# A minibinder against Ferrimonas glutathione S-transferase

The target is a glutathione S-transferase from Ferrimonas, or possibly one domain of it. The binding site is mostly helical, with some adjoining loops, and mixes hydrophobic and charged side chains.

Target sequence: MILYTSDASPFARLVRILIQHLGLEVEERVVSPFEQDEELRQHNPLGKIPCLLTPLGALYDSALICRYLLAQVGTELDQEQQDWDRAQQAVLVDGLLDSAVALRMEQTREGEGTRSPFWSLRHQDTLHHGLMRLEGQPTALPSGNTLAAWRLLVLLEYLDFRHPKLAWRPLYPALERWWQSQRSPLTEATAPR

Starting binder, 63 residues: MSYDYDDLSEDALAAFVAWYYRGKKNGEFDVDISFLNPEDFRELLRRFYEEYPNGDYDPLFSR

The two are predicted to dock like this:
């Protein structure tokens, strides 16, 4: 199998964590987010990473890729398909990741004078609102070597990487304590750069 | 001044939203920032600038 990926992509990172945890042999093909990749576009019409090439064909997005990989080894790690509260939490965390990436895209426009302060405010409001909800329910936070736990850890570390001024650590101490308990050599090996 | 968010840099905007959510978490504010009317938004922004007049937001998260 071949994974189209980059070191900065949080959605690709989630797939990479899962691949490493499962001990799967997957060739990684790094693509530039600013270059048009003809081969990627032939496999994924959205032109986005991650994209996984399988004998079944190309799979995208990260959620479908993770479902595919978990189906190959069993479903013990796939709580998000067997528990509606976990499924809803996954949608929330992925939506917050989408807002964090959209906010990053607004920031890259600042030098060109095309930044939208309205959308920048909206994305930051969404991020803080979602983080405050997660903070308020610390016993509902996911744990262990699970896709749900990695999804949340990937979000929090992406905020450290791209949005340090959001400053989630001092505002959300239950999330900070949760993050300390969920760090592992696996998550450290895949940290964004 | 009577500023909306259009005049804020990304750093100032991020700090203002973080400041507001600290207030929500502490029970100082109960309205979501997107539901503030323009007059309340201006007043809160004025208070934020009075608290951080030099643009140094590091103290915002010191305890």

All structures and binding outcomes here come from computation, not experiment. Each step modifies the current lead, meaning the best design so far, and is compared with it.

## Step 1: K25Q

Binder K25, in the first helix, hydrogen-bonds to the backbone of target L171. The predicted effect of K25Q on binding is essentially nil. Glutamine keeps that bond and packs against target M132 and Y172, so a charge seems unnecessary here. The replacement is not kept.

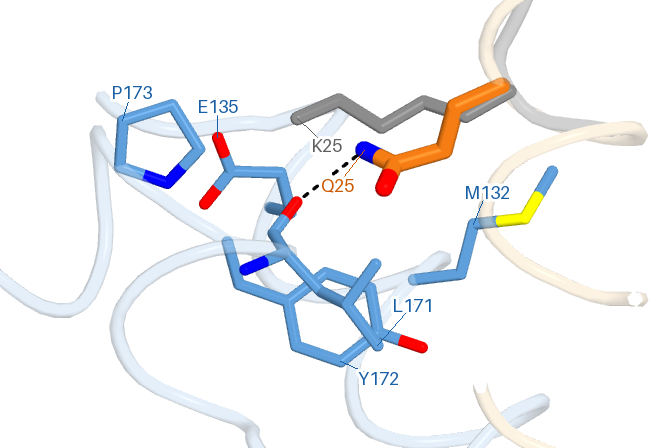
K25Q near target M132, L171 and Y172, with the old side chain gray, the new one orange and target residues blue. These views use one predicted model apiece and draw its polar contacts as dashes; the text counts only contacts that most of the models share.

## Step 2: D6Y+L13I

Binder loop residue D6 grazes target P117, while L13 in the first helix rests on target S120 and L121. When D6Y+L13I is applied, contact with the target should strengthen, and this becomes the current lead.

Y6 remains peripheral, but I13 adds packing on P117. Binder E10 also gains a hydrogen bond to target Q107, and binder F16 reaches L121. Isoleucine's branched shape may fit this patch better, though neither replacement is tested alone.

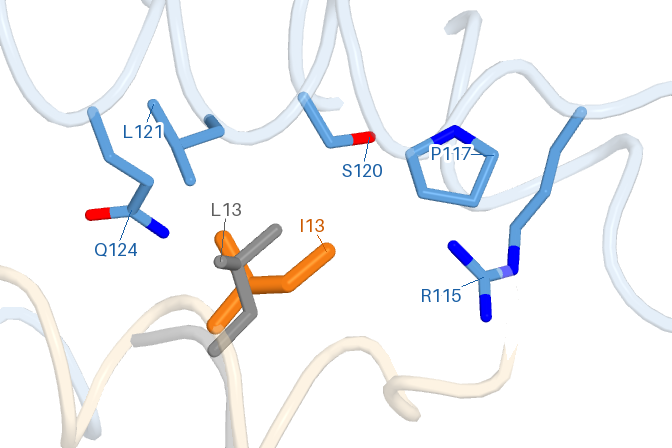
L13I beside target P117, S120 and L121.

## Step 3: E10H+V17T

In the binder's first helix, E10 forms a salt bridge with target R115 and hydrogen bonds with Q107 and S120. V17 packs against target Q124 and H128. Once E10H+V17T is made, the predicted interaction is severely undermined, and the pair is dropped.

H10 keeps only packing on Q107, whereas T17 retains valine's contacts. Losing the glutamate's polar network is the likelier cause, but the more polar threonine may contribute.

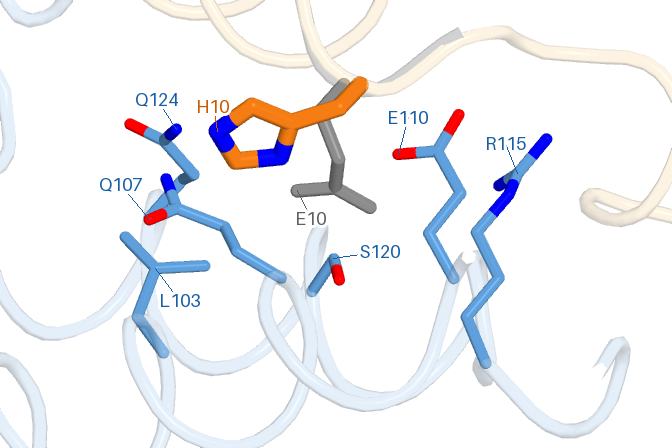
E10H among target Q107, R115 and S120.

## Step 4: D32N

Binder loop residue D32 lightly touches target H129. With D32N in place, predicted binding is about the same as for the current lead, which stays.

N32 only brushes target D125 and H129. Elsewhere, binder S34 gains a hydrogen bond to target R122, while binder D11 loses its salt bridge to target K165. These shifts may offset each other.

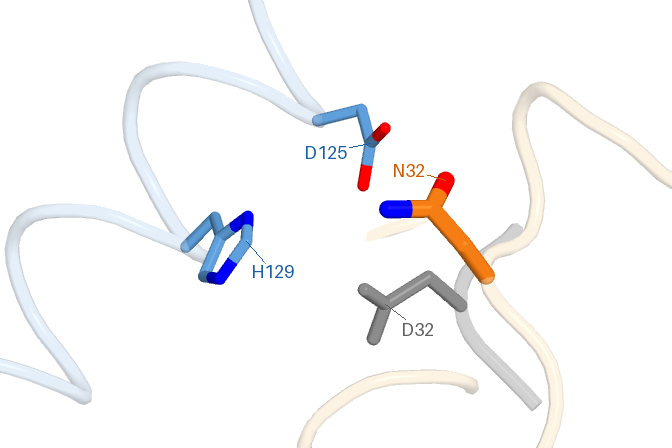
D32N near target D125 and H129.

## Step 5: Y21N+S34Y

Binder Y21, in the first helix, lies against target D125, H128, H129 and M132 and hydrogen-bonds to D125. Binder loop residue S34 also bonds to D125. Y21N+S34Y is predicted to reduce binding sharply and is discarded.

The variant cannot be placed on the target with confidence, so its contacts are unknown. Asparagine probably cannot cover the aromatic ring's footprint, and tyrosine may be too bulky at 34. Either could be responsible.

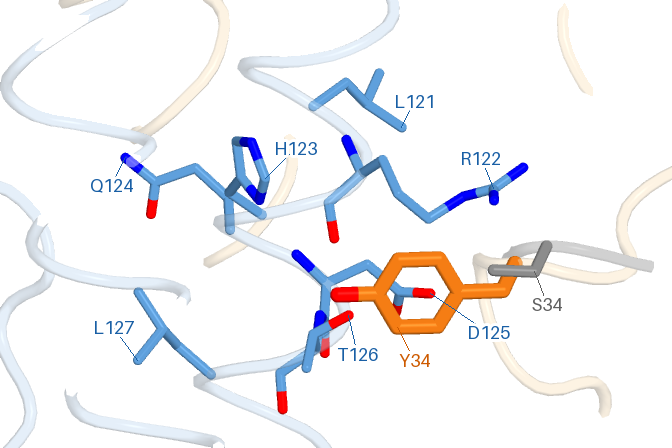
S34Y laid onto the earlier design's pose, near target L121, R122 and D125.

## Step 6: A14S+S62D

Binder A14, in the first helix, packs against target K165, and S62 in the tail grazes target P170. When A14S+S62D is applied, contact with the target should persist at about the same strength, so the current lead stands.

S14 adds a hydrogen bond to target Q124, but D62 makes no lasting contact, and binder F61 leaves target K165 and A167. Gains and losses may cancel.

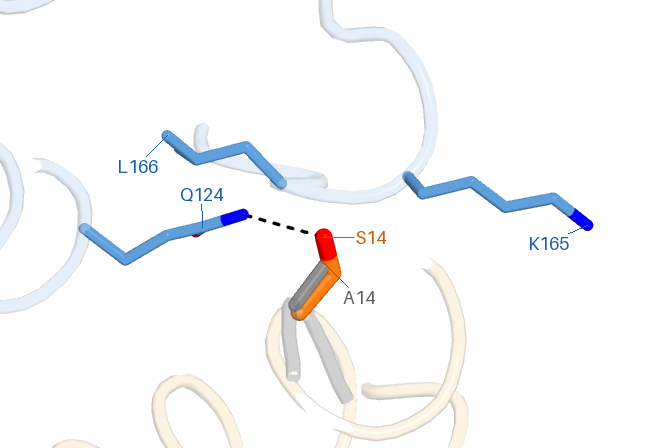
A14S near target Q124, K165 and L166.

## Step 7: R63L

The binder's last residue, R63, makes only glancing contact with target P170. Once R63L is made, the modelled interaction is preserved much as in the current lead. Leucine packs on P170, but a contact at a presumably mobile chain end may be worth little. It is not carried forward.

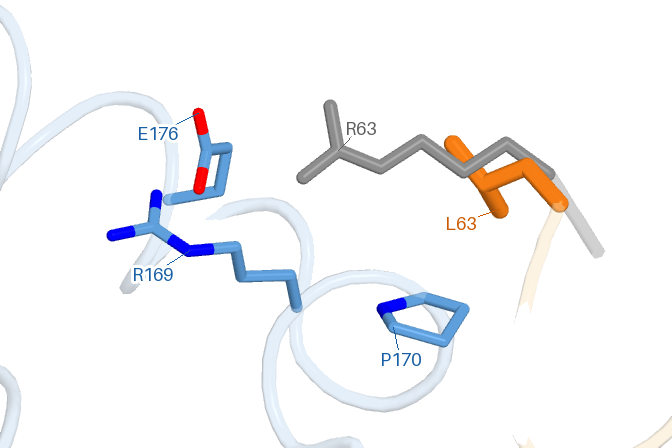
R63L beside target R169 and P170.

## Step 8: A14T+L60A

Binder A14 rests on target K165, while L60 in the tail has no persistent target contact. With A14T+L60A in place, predicted binding is stronger than for the current lead, and both replacements are kept.

T14 holds K165 and hydrogen-bonds to target Q124, and A60 brushes target P170. Binder P59 now packs on target L171, as F61 again loses its contacts. Serine made the same Q124 bond without a net gain, so threonine's extra methyl group or the rearranged tail may matter. The two cannot be separated here.

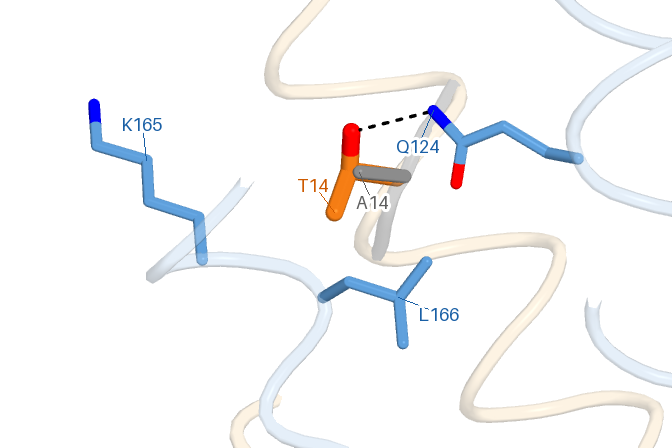
A14T near target Q124, K165 and L166.

## Step 9: I33P

Binder loop residue I33 now only skims target L121 and D125. I33P is predicted to improve binding and becomes the current lead.

P33 packs on D125, and neighbouring S34 gains packing on L121. Binder D32 also settles against D125 despite their like charges, while binder F16 leaves L121. Proline restricts the backbone and plausibly holds this loop in a shape that suits the target helix.

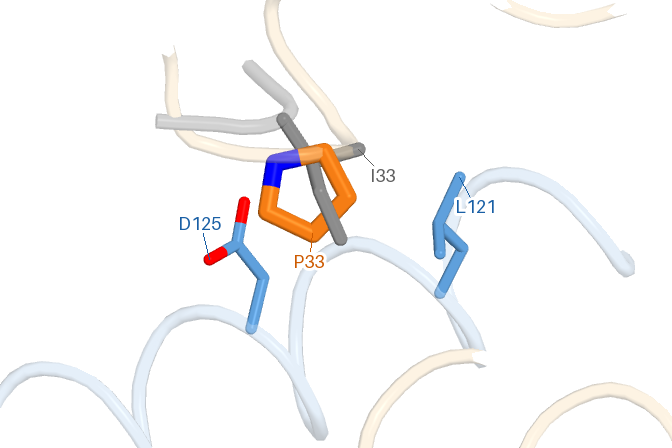
I33P beside target L121 and D125.

## Step 10: K25Q

In the current lead, binder K25 packs on target M132 and L171 and bonds to the L171 backbone. When K25Q is applied, binding should remain essentially unchanged, and lysine stays.

Q25 keeps the bond and the M132 contact, and binder R22 gains a hydrogen bond to the backbone of target P170. Either hydrogen-bond donor again seems adequate at 25.

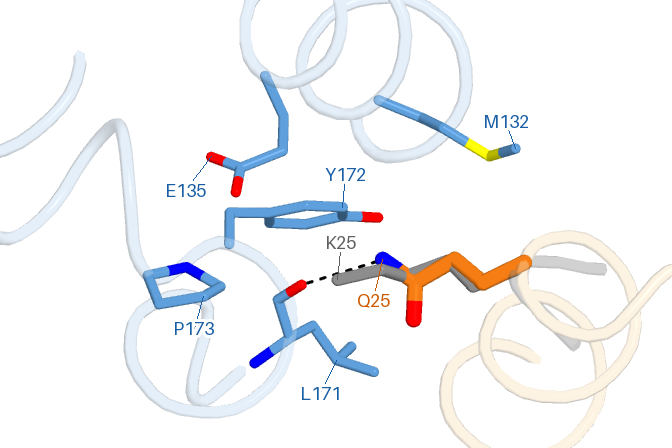
K25Q near target M132, L171 and P173.

## Step 11: G23M+K25Q

Binder G23, in the first helix, has no regular target contact, while K25 touches target M132 and L171. Once G23M+K25Q is made, the predicted interaction is undermined, and the pair is rejected.

M23 makes no steady contact either. Q25 keeps only its bond to the L171 backbone, and binder Y21 and K24 lose packing on target D125 and M132, respectively. Since K25Q alone was neutral, methionine is implicated, at least in this combination. Its bulk may shift the end of the helix.

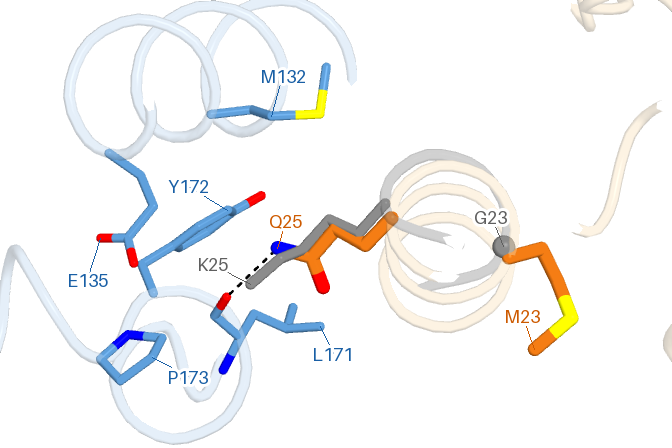
G23M+K25Q, with target M132, L171 and Y172.

## Step 12: F29Y

Binder loop residue F29 has no sustained contact with the target. With F29Y in place, predicted binding is about the same as for the current lead. Tyrosine also stays off the interface, which probably explains why its hydroxyl adds nothing. F29 is retained.

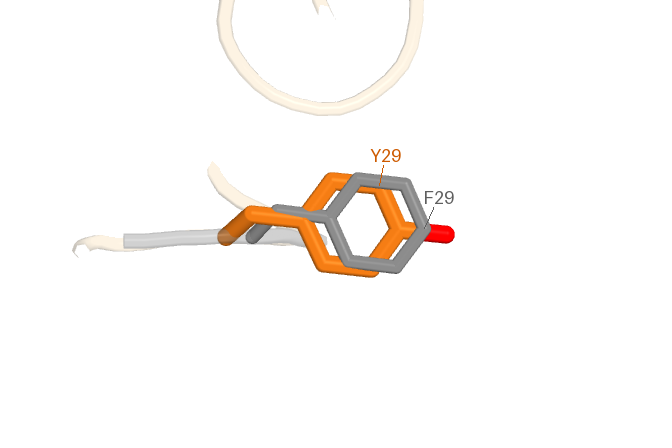
F29Y, with no target residue close enough to be drawn.

## Step 13: S34R+F41Y

Binder S34 packs on target L121, R122 and D125, bonding to the latter two through both backbone and side chain. F41, in the binder's second helix, rests on L121. S34R+F41Y is predicted to reduce binding greatly and is not kept.

R34 trades that network for a salt bridge with D125, and binder F35 loses target R122. Y41 still packs on L121. Arginine may be too large for serine's close fit, as suspected for tyrosine earlier, although neither is tested alone.

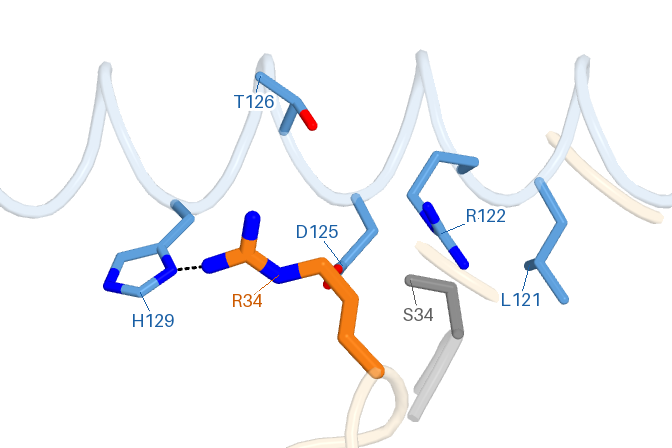
S34R near target L121, R122 and D125.

## Step 14: V17R+F41L

Binder V17 sits against target Q124 and H128, and F41 against target L121. When V17R+F41L is applied, contact with the target should weaken severely, so the current lead remains.

R17 packs on L121, Q124 and D125 and forms a salt bridge with D125, but leaves H128. L41 loses steady contact with the target. Crowding at 17, shorter reach at 41, or both could outweigh the new charge pair.

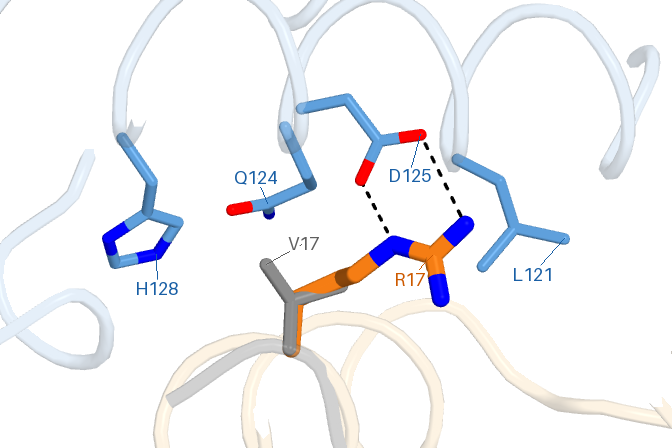
V17R among target L121, Q124, D125 and H128.

## Step 15: E10Q

Binder E10 still pairs with target R115 and hydrogen-bonds to Q107 and S120. Once E10Q is made, the computed interaction is undermined, and glutamate stays.

Q10 keeps the S120 bond and packing on Q107, but loses R115 and the Q107 bond. Because the two side chains are similar in size, this points to the negative charge, consistent with the earlier histidine variant.

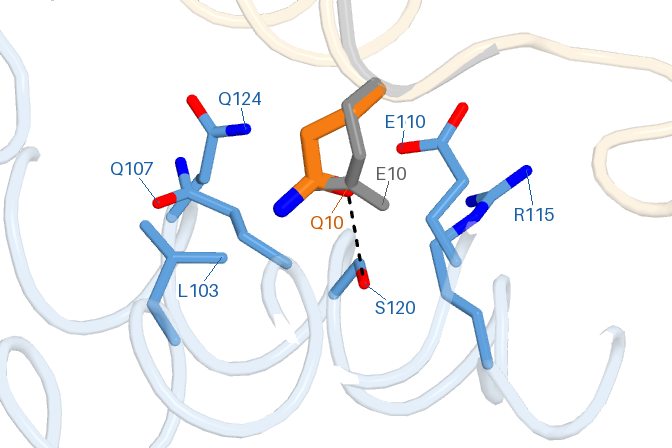
E10Q among target Q107, R115 and S120.

## The resulting design

The best design comes from step 9 and carries D6Y+L13I+A14T+I33P+L60A. It is predicted to bind far better than the starting binder, with a confidently modelled interface.

Final sequence: MSYDYYDLSEDAITAFVAWYYRGKKNGEFDVDPSFLNPEDFRELLRRFYEEYPNGDYDPAFSR

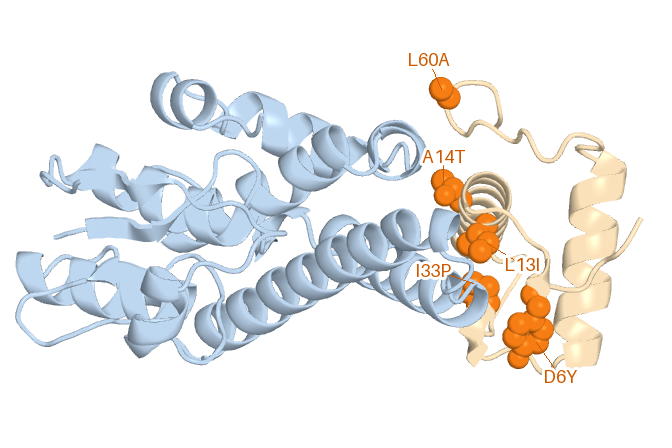
The final complex, with the target pale blue, the binder pale orange and side chains that differ from the start as orange spheres.

## What the target wants

The predictions favor an interface carried by the binder's first helix. Position 10 wants glutamate facing target R115, Q107 and S120. The best design places isoleucine at 13 against P117 and L121, threonine at 14 by Q124, compact valine at 17 against H128, and tyrosine at 21 across D125 to M132. Support for these four comes only from paired replacements. At 25, lysine or glutamine can bond to the L171 backbone.

In the following loop, the predictions favor proline at 33 and, less certainly, a small serine at 34 against R122 and D125. An aromatic residue at 41 reaches L121, where leucine does not.

They argue against neutralizing position 10 or adding bulk at 23. Large side chains at 17 or 34 also look unfavorable: both variants with an arginine reaching D125 fare far worse in the models despite the new salt bridge.